Q: What is the target, and where does the binder sit?

A: It is a DUF2007 domain-containing protein from Negativibacillus massiliensis, possibly just one domain of it. The binder, a nanobody, covers a patch of strands and a neighbouring helix.

Q: Here is the target sequence: MDLVLLCTVPDNFQAEIIVAAMKENNIPVHKRDLGNAGMLNLLRGNSSEGEEIYVPRQDFCKAQEIFQGMGF

And the starting nanobody: QVQLQESGGGSVQAGGSLTLSCAASGYDVFFIDEGWFRQAPGKENEGVAAIRVVDGSPTYADSVKGRFTISRDNAKDTVYLRMNSLKPEDTAIYYCASEVLDLRTDEIEDYWGQGTQVTVSS

Structure prediction before any mutation:
């Protein structure tokens, strides 16, 4: 499965809204919590906060339209 | 399961160059971030460089910026660390690390190699 990054959002509440929207549209979706990303935190020198949302490459354009329509 | 295999370590004189390689393999996984950490005797583990798999964006520790370059061959799932202008302070065991999404469980796990020694003599 080839995944691409759809967006990064500042908190879990926003991330869960996006995840729910993707599921409503039958788009596979994966959330990555940046607060638990040990490798990135060590190199950044500070804790990143927020969530990354990944979708399949084949669904990216549809997912992007849905995301942009939400007004974030 | 993910396996990480480092290679390319060794001994060089100060000012010299080495390239480390880390071949990653796994089934039903998506590689998110990969990078290099190092540990010198008596010191804490420190991050050296990382690369974001989705776009190739590198991040470097300040101590290696301008001297080290991280890159990834996505077709081979292999990450490289090209180390130039090596200093005795770069002497350490270098560990490859990978942050991986398991596509079956939707869980993210960290994997580490066994390490490769880099020694820079004066």
């Amino acid at each position: 499965m080839d995944l691409v990054l759809l967006c990064t959002v500042p908190d879990n509440f926003q991330a869960e809204i996006i995840v729910a929207a993707m599921k409503e549209n039958n788009i596979p979706v994966h959330k990555r919590d940046l607060g638990n990303a040990g490798m990135l935190n060590l190199l950044r020198g500070n804790s990143s906060e927020g969530e990354e949302i990944y979708v399949p490459r084949q669904d990216f354009c549809k997912a992007q339209e849905i995301f942009q329509g939400m007004g974030f | 399961q993910v396996q990480l295999q480092e290679s390319g370590g060794g001994s060089v004189q100060a000012g010299g160059s080495l390239t480390l390689s880390c071949a990653a393999s796994g089934y039903d996984v998506f590689f998110i971030d990969e990078g290099w950490f190092r540990q010198a005797p008596g010191k804490e583990n420190e991050g050296v460089a990382a690369i974001r798999v989705v776009d190739g964006s590198p991040t470097y520790a300040d101590s290696v910026k301008g001297r080290f370059t991280i890159s990834r061959d996505n077709a081979k799932d292999t990450v490289y660390l090209r180390m130039n202008s090596l200093k005795p302070e770069d002497t350490a065991i270098y560990y490859c690390a990978s942050e991986v999404l398991d596509l079956r469980t939707d869980e993210i796990e960290d994997y580490w190699g066994q390490g490769t020694q880099v020694t820079v003599s004066s």

How do they meet?

A: Every structure and binding outcome here comes from computation, not experiment. Numbering is sequential along each chain, with no antibody scheme. The target's strands present L3, L5, H30, R32, E52 and Y54, and its helix presents M39, L40, L43 and R44. Binder F30 rests against target L3 and Y54, binder D33 and E99 form salt bridges with target R32, and framework F37 meets the helix. This design is the baseline until a mutant improves on it.

Q: What does G to R at position 35 do?

A: Predicted affinity decreases. Binder G35, in CDR1, only grazes target M39, and with arginine the complex cannot be modelled reliably. A long, charged side chain may not fit so near the helix.

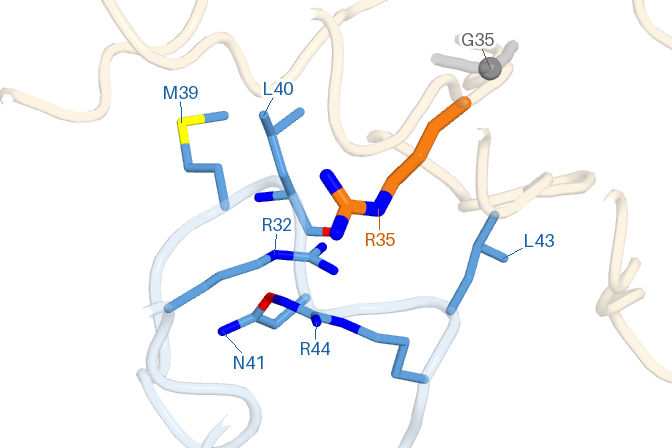
G to R at position 35 near target M39, L40 and L43, with the old side chain gray, the new one orange and target residues blue. Throughout, dashed lines are the polar contacts of just the one model drawn; a bond that most other predictions lack is treated as absent in the text.

Q: And G to E at position 35?

A: It is predicted to be damaging, again without a trustworthy binding arrangement. Since both charges fare badly, the likelier problem is bulk, or burying any charge beside target M39.

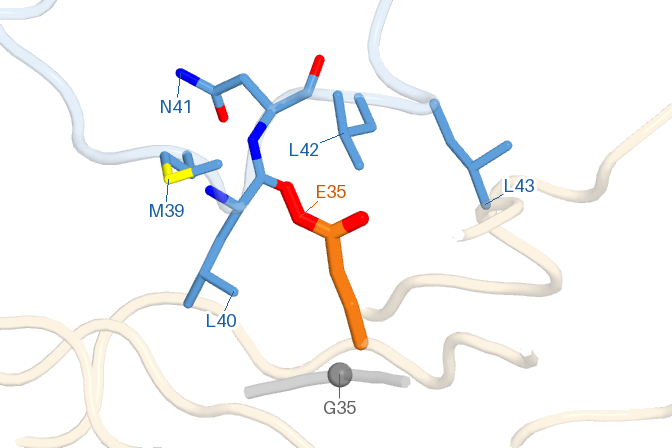
G to E at position 35, with target M39, L40 and L43.

Q: What about F to L at position 30, I to L at 32 and L to S at 101?

A: Together they decrease predicted affinity. In the baseline, binder F30 covers target L3 and Y54, I32 leans on target R32, and L101 meets target H30. The mutant has no dependable placement. Less nonpolar cover over the strands could be why, but no single mutation can be blamed.

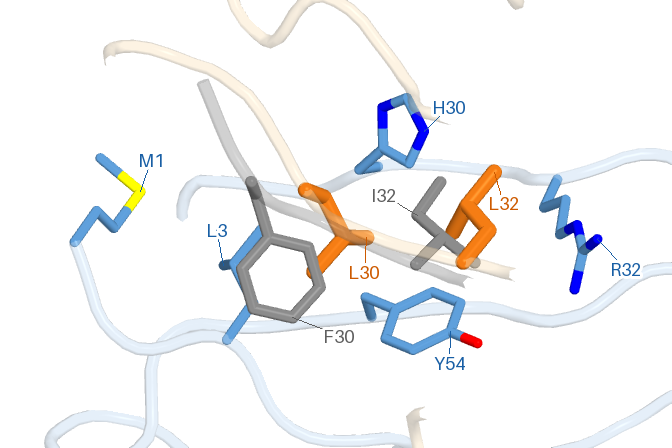
F to L at position 30 and I to L at 32, with target L3, R32 and Y54.

Q: How about E to D at position 34, R to E at 104 and D to G at 106?

A: These are predicted to be tolerated, with essentially no change. Binder position 34 stays at the edge of the helix, and 104 has no consistent contact either way. Binder 106 loses its hydrogen bond to target H30, while binder D33 gains a salt bridge to target R44, possibly compensating.

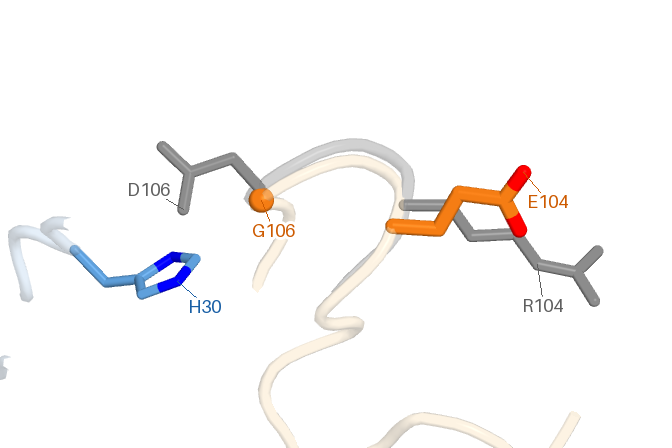
D to G at position 106 and R to E at 104, with target H30.

Q: What happens with R to S at position 52, T to Y at 59 and L to I at 103?

A: The combination is predicted to be damaging. Binder R52 pairs with target E52 in the baseline, T59 lies against target L43, and L103 skims target M1 and L3. The mutant cannot be placed with confidence, so a lost charge pair or crowding at the helix remain guesses.

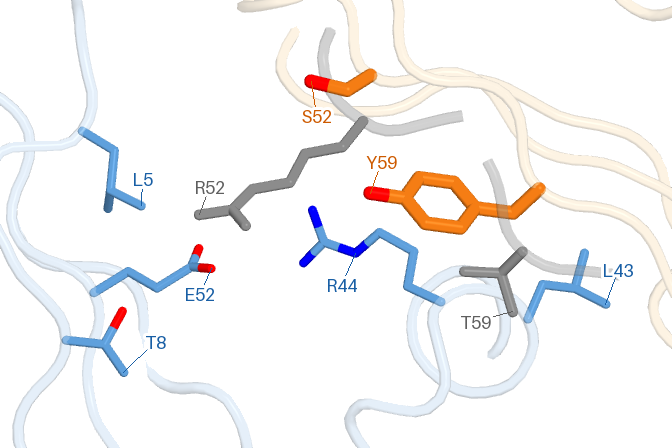
T to Y at position 59 and R to S at 52, with target L43, R44 and E52.

Q: And A to T at position 50?

A: Predicted affinity is about unchanged. Threonine turns this CDR2 position's faint contact with target L43 into a fuller one. There seems to be room for a small addition, but no reward, so the baseline stays.

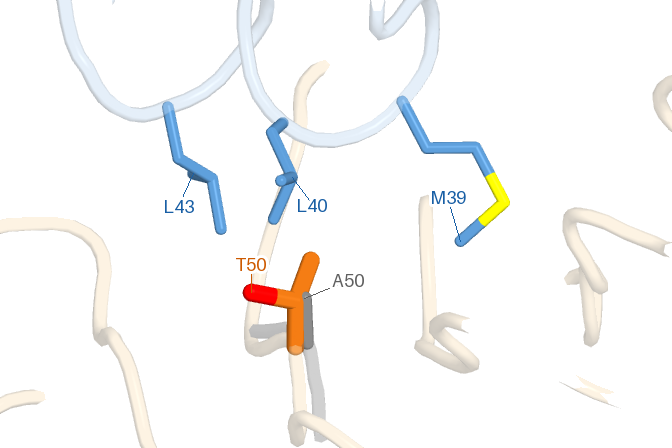
A to T at position 50, with target M39, L40 and L43.

Q: What does I to Y at position 32 do?

A: Predicted affinity increases greatly, and this becomes the baseline. Isoleucine lies against target R32, whereas tyrosine also reaches target Y54. Its broad ring plausibly suits both the flat end of arginine and an aromatic neighbour. Binder D33 also gains a salt bridge to target R44, and binder L103 settles against target L3 and H30.

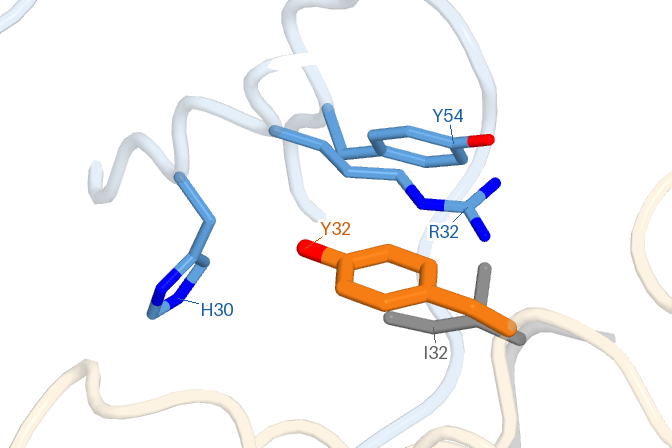
I to Y at position 32, with target H30, R32 and Y54.

Q: What about D to N at position 33?

A: That is predicted to be damaging. Asparagine keeps the contact with target L40 but loses the salt bridges to target R32 and R44. Binder R52 also ends up near the like-charged target R44. With size nearly unchanged, the missing negative charge is the likely cause.

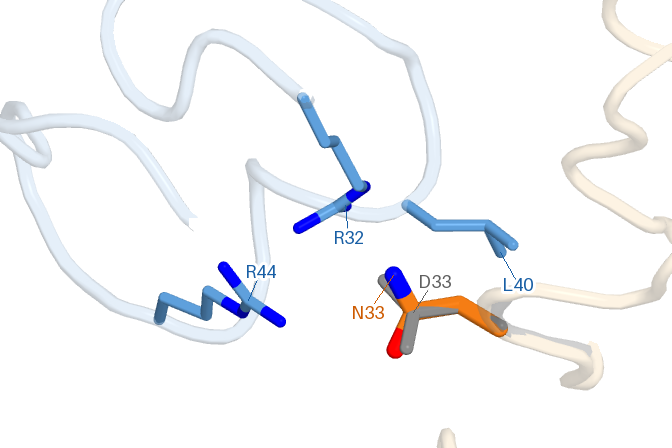
D to N at position 33, with target R32, L40 and R44.

Q: And F to G at position 30?

A: Predicted affinity decreases sharply. The binder's ring spans target L3 and Y54, while glycine merely brushes target M1 and L3. Binder V54 picks up target V4 and L5, and binder E99 leaves target A37. The new contacts apparently cannot replace the ring's hydrophobic surface.

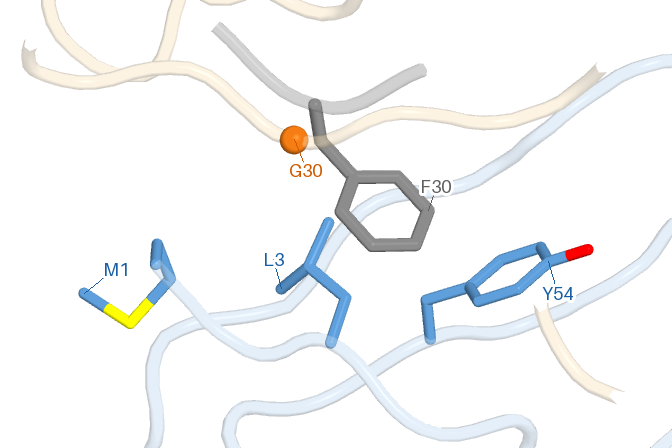
F to G at position 30, with target M1, L3 and Y54.

Q: How about V to R at position 54, S to Y at 57 and I to D at 108?

A: The set is predicted to be advantageous, and all three join Y32 in the baseline. Binder 108, in CDR3, trades faint contact with target K31 and R32 for a hydrogen bond to target H30. Binder Y32 now bonds to that histidine too, and binder E99 shifts onto target L40.

Binder R54 is looser against target Y54 than valine, and 57 has no lasting contact either way. The salt bridge from binder R52 to target E52 disappears, and binder L103 eases off target L3. The bonds to the histidine may outweigh these losses, but credit belongs to the set.

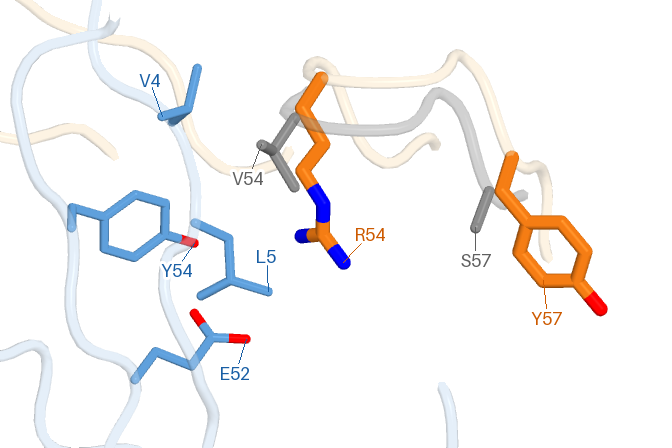
V to R at position 54 and S to Y at 57, with target L5, E52 and Y54.

Q: What happens with F to L at position 30, Y to F at 32 and E to I at 34?

A: They are predicted to be severely damaging. Binder L30 loses target Y54 and hardly reaches target L3. Binder F32 still contacts target R32 and Y54, but has no hydroxyl to bond with target H30. Binder 34 loses its slight contact with target L40. The first two losses look more important, though their effects cannot be separated.

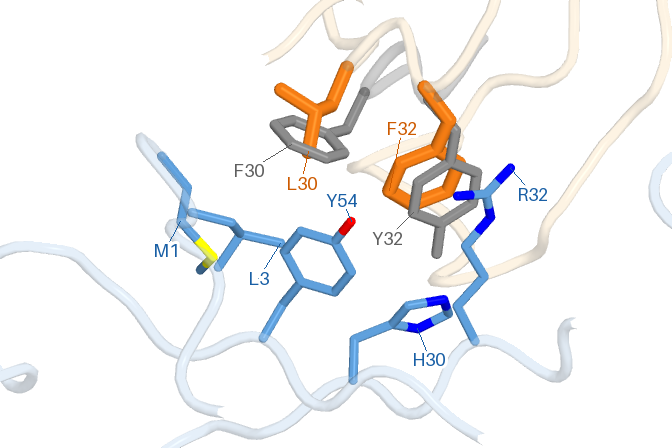
Y to F at position 32 and F to L at 30, with target L3, H30, R32 and Y54.

Q: And D to E at position 108?

A: Predicted affinity decreases. The longer side chain exchanges its hydrogen bond to target H30 for a salt bridge with target R32, and binder Y32 loses its own bond to the histidine. Aspartate's shorter reach seems to suit this arrangement better, despite the identical charge.

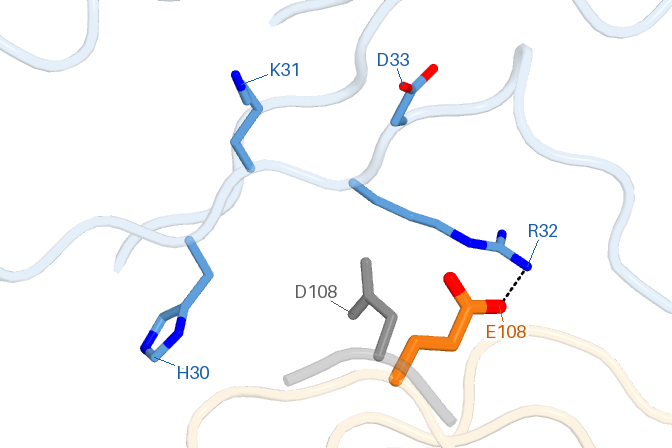
D to E at position 108, with target H30, K31 and R32.

Q: What about Y to L at position 32, L to I at 103 and D to E at 106?

A: A large decrease in affinity is predicted. Binder L32 still touches target R32 and Y54, but the hydrogen bonds from binder 32 and 108 to target H30 vanish. CDR3 finds other partners: I103 meets target M1, and E106 forms a salt bridge with target K23 and a backbone bond with target K31. These apparently fail to offset the losses, perhaps chiefly the tyrosine.

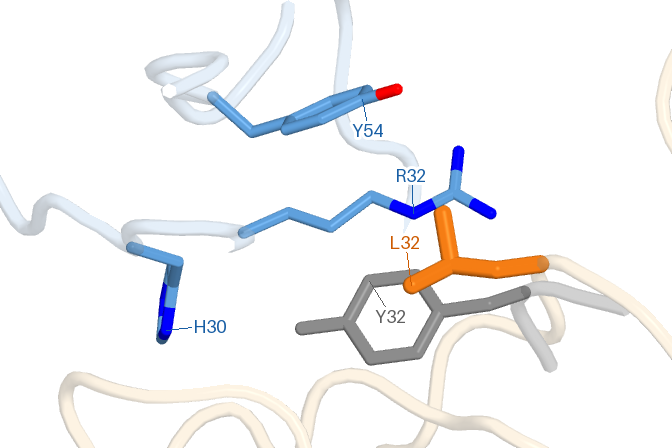
Y to L at position 32, with target H30, R32 and Y54.

Q: How about Y to D at position 32, A to F at 50 and E to Y at 99?

A: This mutant is predicted to be highly damaging, and no reliable complex emerges. It removes both the ring and a salt bridge that engage target R32, and adds bulk at binder 50, close to the helix. Any of these could contribute.

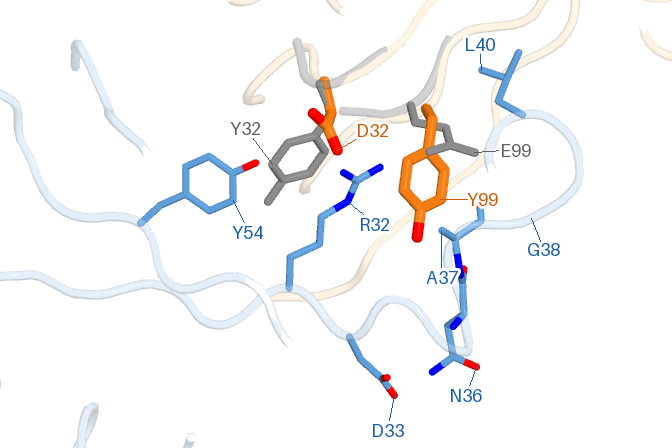
E to Y at position 99 and Y to D at 32, laid onto the baseline's pose, with target R32, L40 and Y54.

Q: And G to L at position 35, T to E at 59 and L to E at 103?

A: Predicted affinity decreases steeply. In the baseline, binder G35 grazes target L40, T59 rests against target R44, and L103 skims target M1 and L3. The mutant's placement is too uncertain to read. Crowding at 35 would fit the earlier mutants there, though either new charge could also matter.

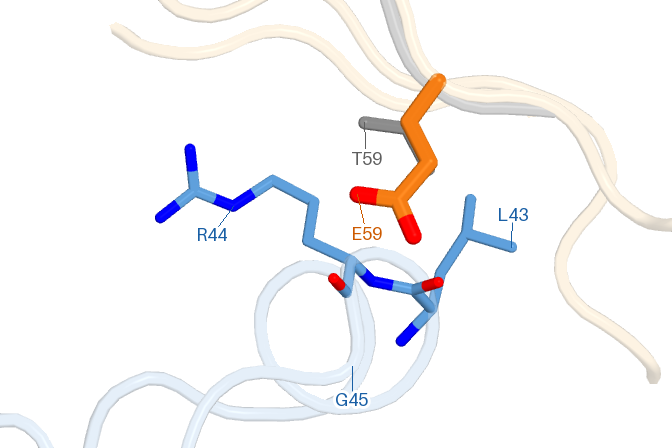
T to E at position 59, laid onto the baseline's pose, with target L43, R44 and G45.

Q: What does E to D at position 34 do alone?

A: It is predicted to be tolerated, leaving the baseline in place. A glancing contact with target L40 becomes one with target M39, suggesting that either acid contributes little here.

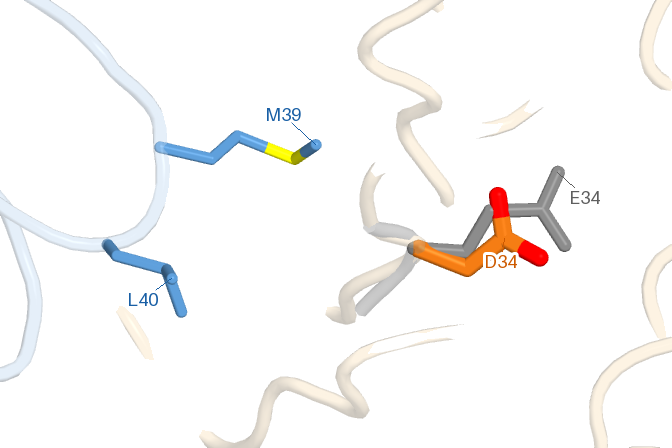
E to D at position 34, with target M39 and L40.

Q: What about Y to F at position 32, R to H at 54 and D to E at 108?

A: Together they greatly decrease predicted affinity. Binder H54 settles against target L5, and E108 this time keeps a hydrogen bond to target H30. Binder F32 retains its ring contacts but cannot make that bond. The missing hydroxyl is a suspect again, although it is never tested alone.

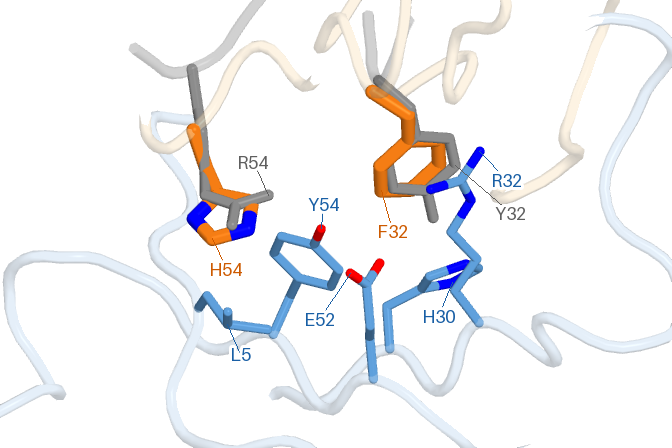
Y to F at position 32 and R to H at 54, with target L5, H30, R32 and Y54.

Q: And D to H at position 33?

A: The mutation is predicted to be damaging. Histidine hydrogen-bonds to target R32 and contacts target L40, but the salt bridges to target R32 and R44 are gone. As with asparagine, a largely neutral side chain seems a poor substitute between two arginines.

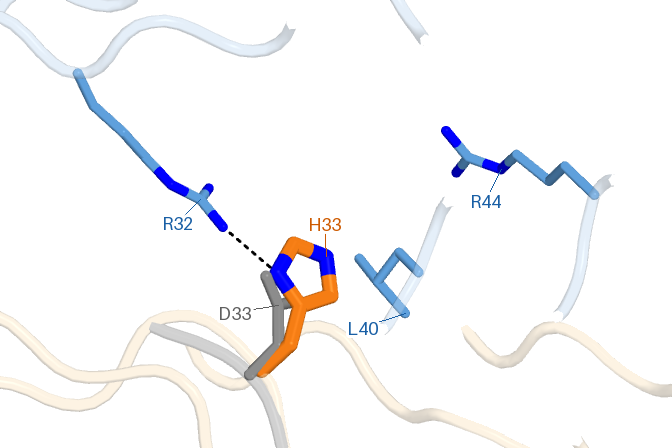
D to H at position 33, with target R32, L40 and R44.

Q: Which design comes out best overall?

A: The one with I to Y at position 32, V to R at 54, S to Y at 57 and I to D at 108. Its predicted affinity is far above the start's, though confidence in the modelled interface is only moderate.

Its sequence is: QVQLQESGGGSVQAGGSLTLSCAASGYDVFFYDEGWFRQAPGKENEGVAAIRVRDGYPTYADSVKGRFTISRDNAKDTVYLRMNSLKPEDTAIYYCASEVLDLRTDEDEDYWGQGTQVTVSS

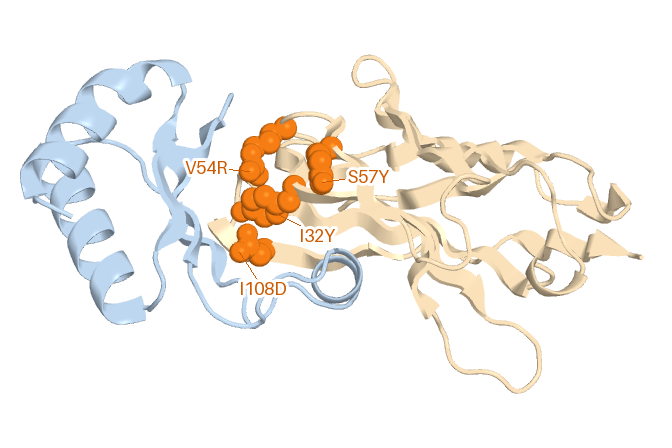
The whole final complex, with the target pale blue, the binder pale orange and side chains that differ from the start as orange spheres.

Q: So what does this target want from a binder?

A: The predictions favor aromatic cover over the strands: binder F30 against target L3 and Y54, and binder Y32 against target R32 and Y54, within hydrogen-bonding reach of target H30. They favor a negative charge at binder 33, between target R32 and R44, and aspartate over glutamate at binder 108, facing the histidine. Binder E99 also pairs with target R32, and framework F37 and W112 cover target M39, though none of these is tested alone.

Conservative changes at binder 34 and 50 make little predicted difference. The predictions argue against removing the ring at 30, replacing the tyrosine at 32, neutralizing 33, or putting a large side chain at 35, where glycine sits close to the target's helix.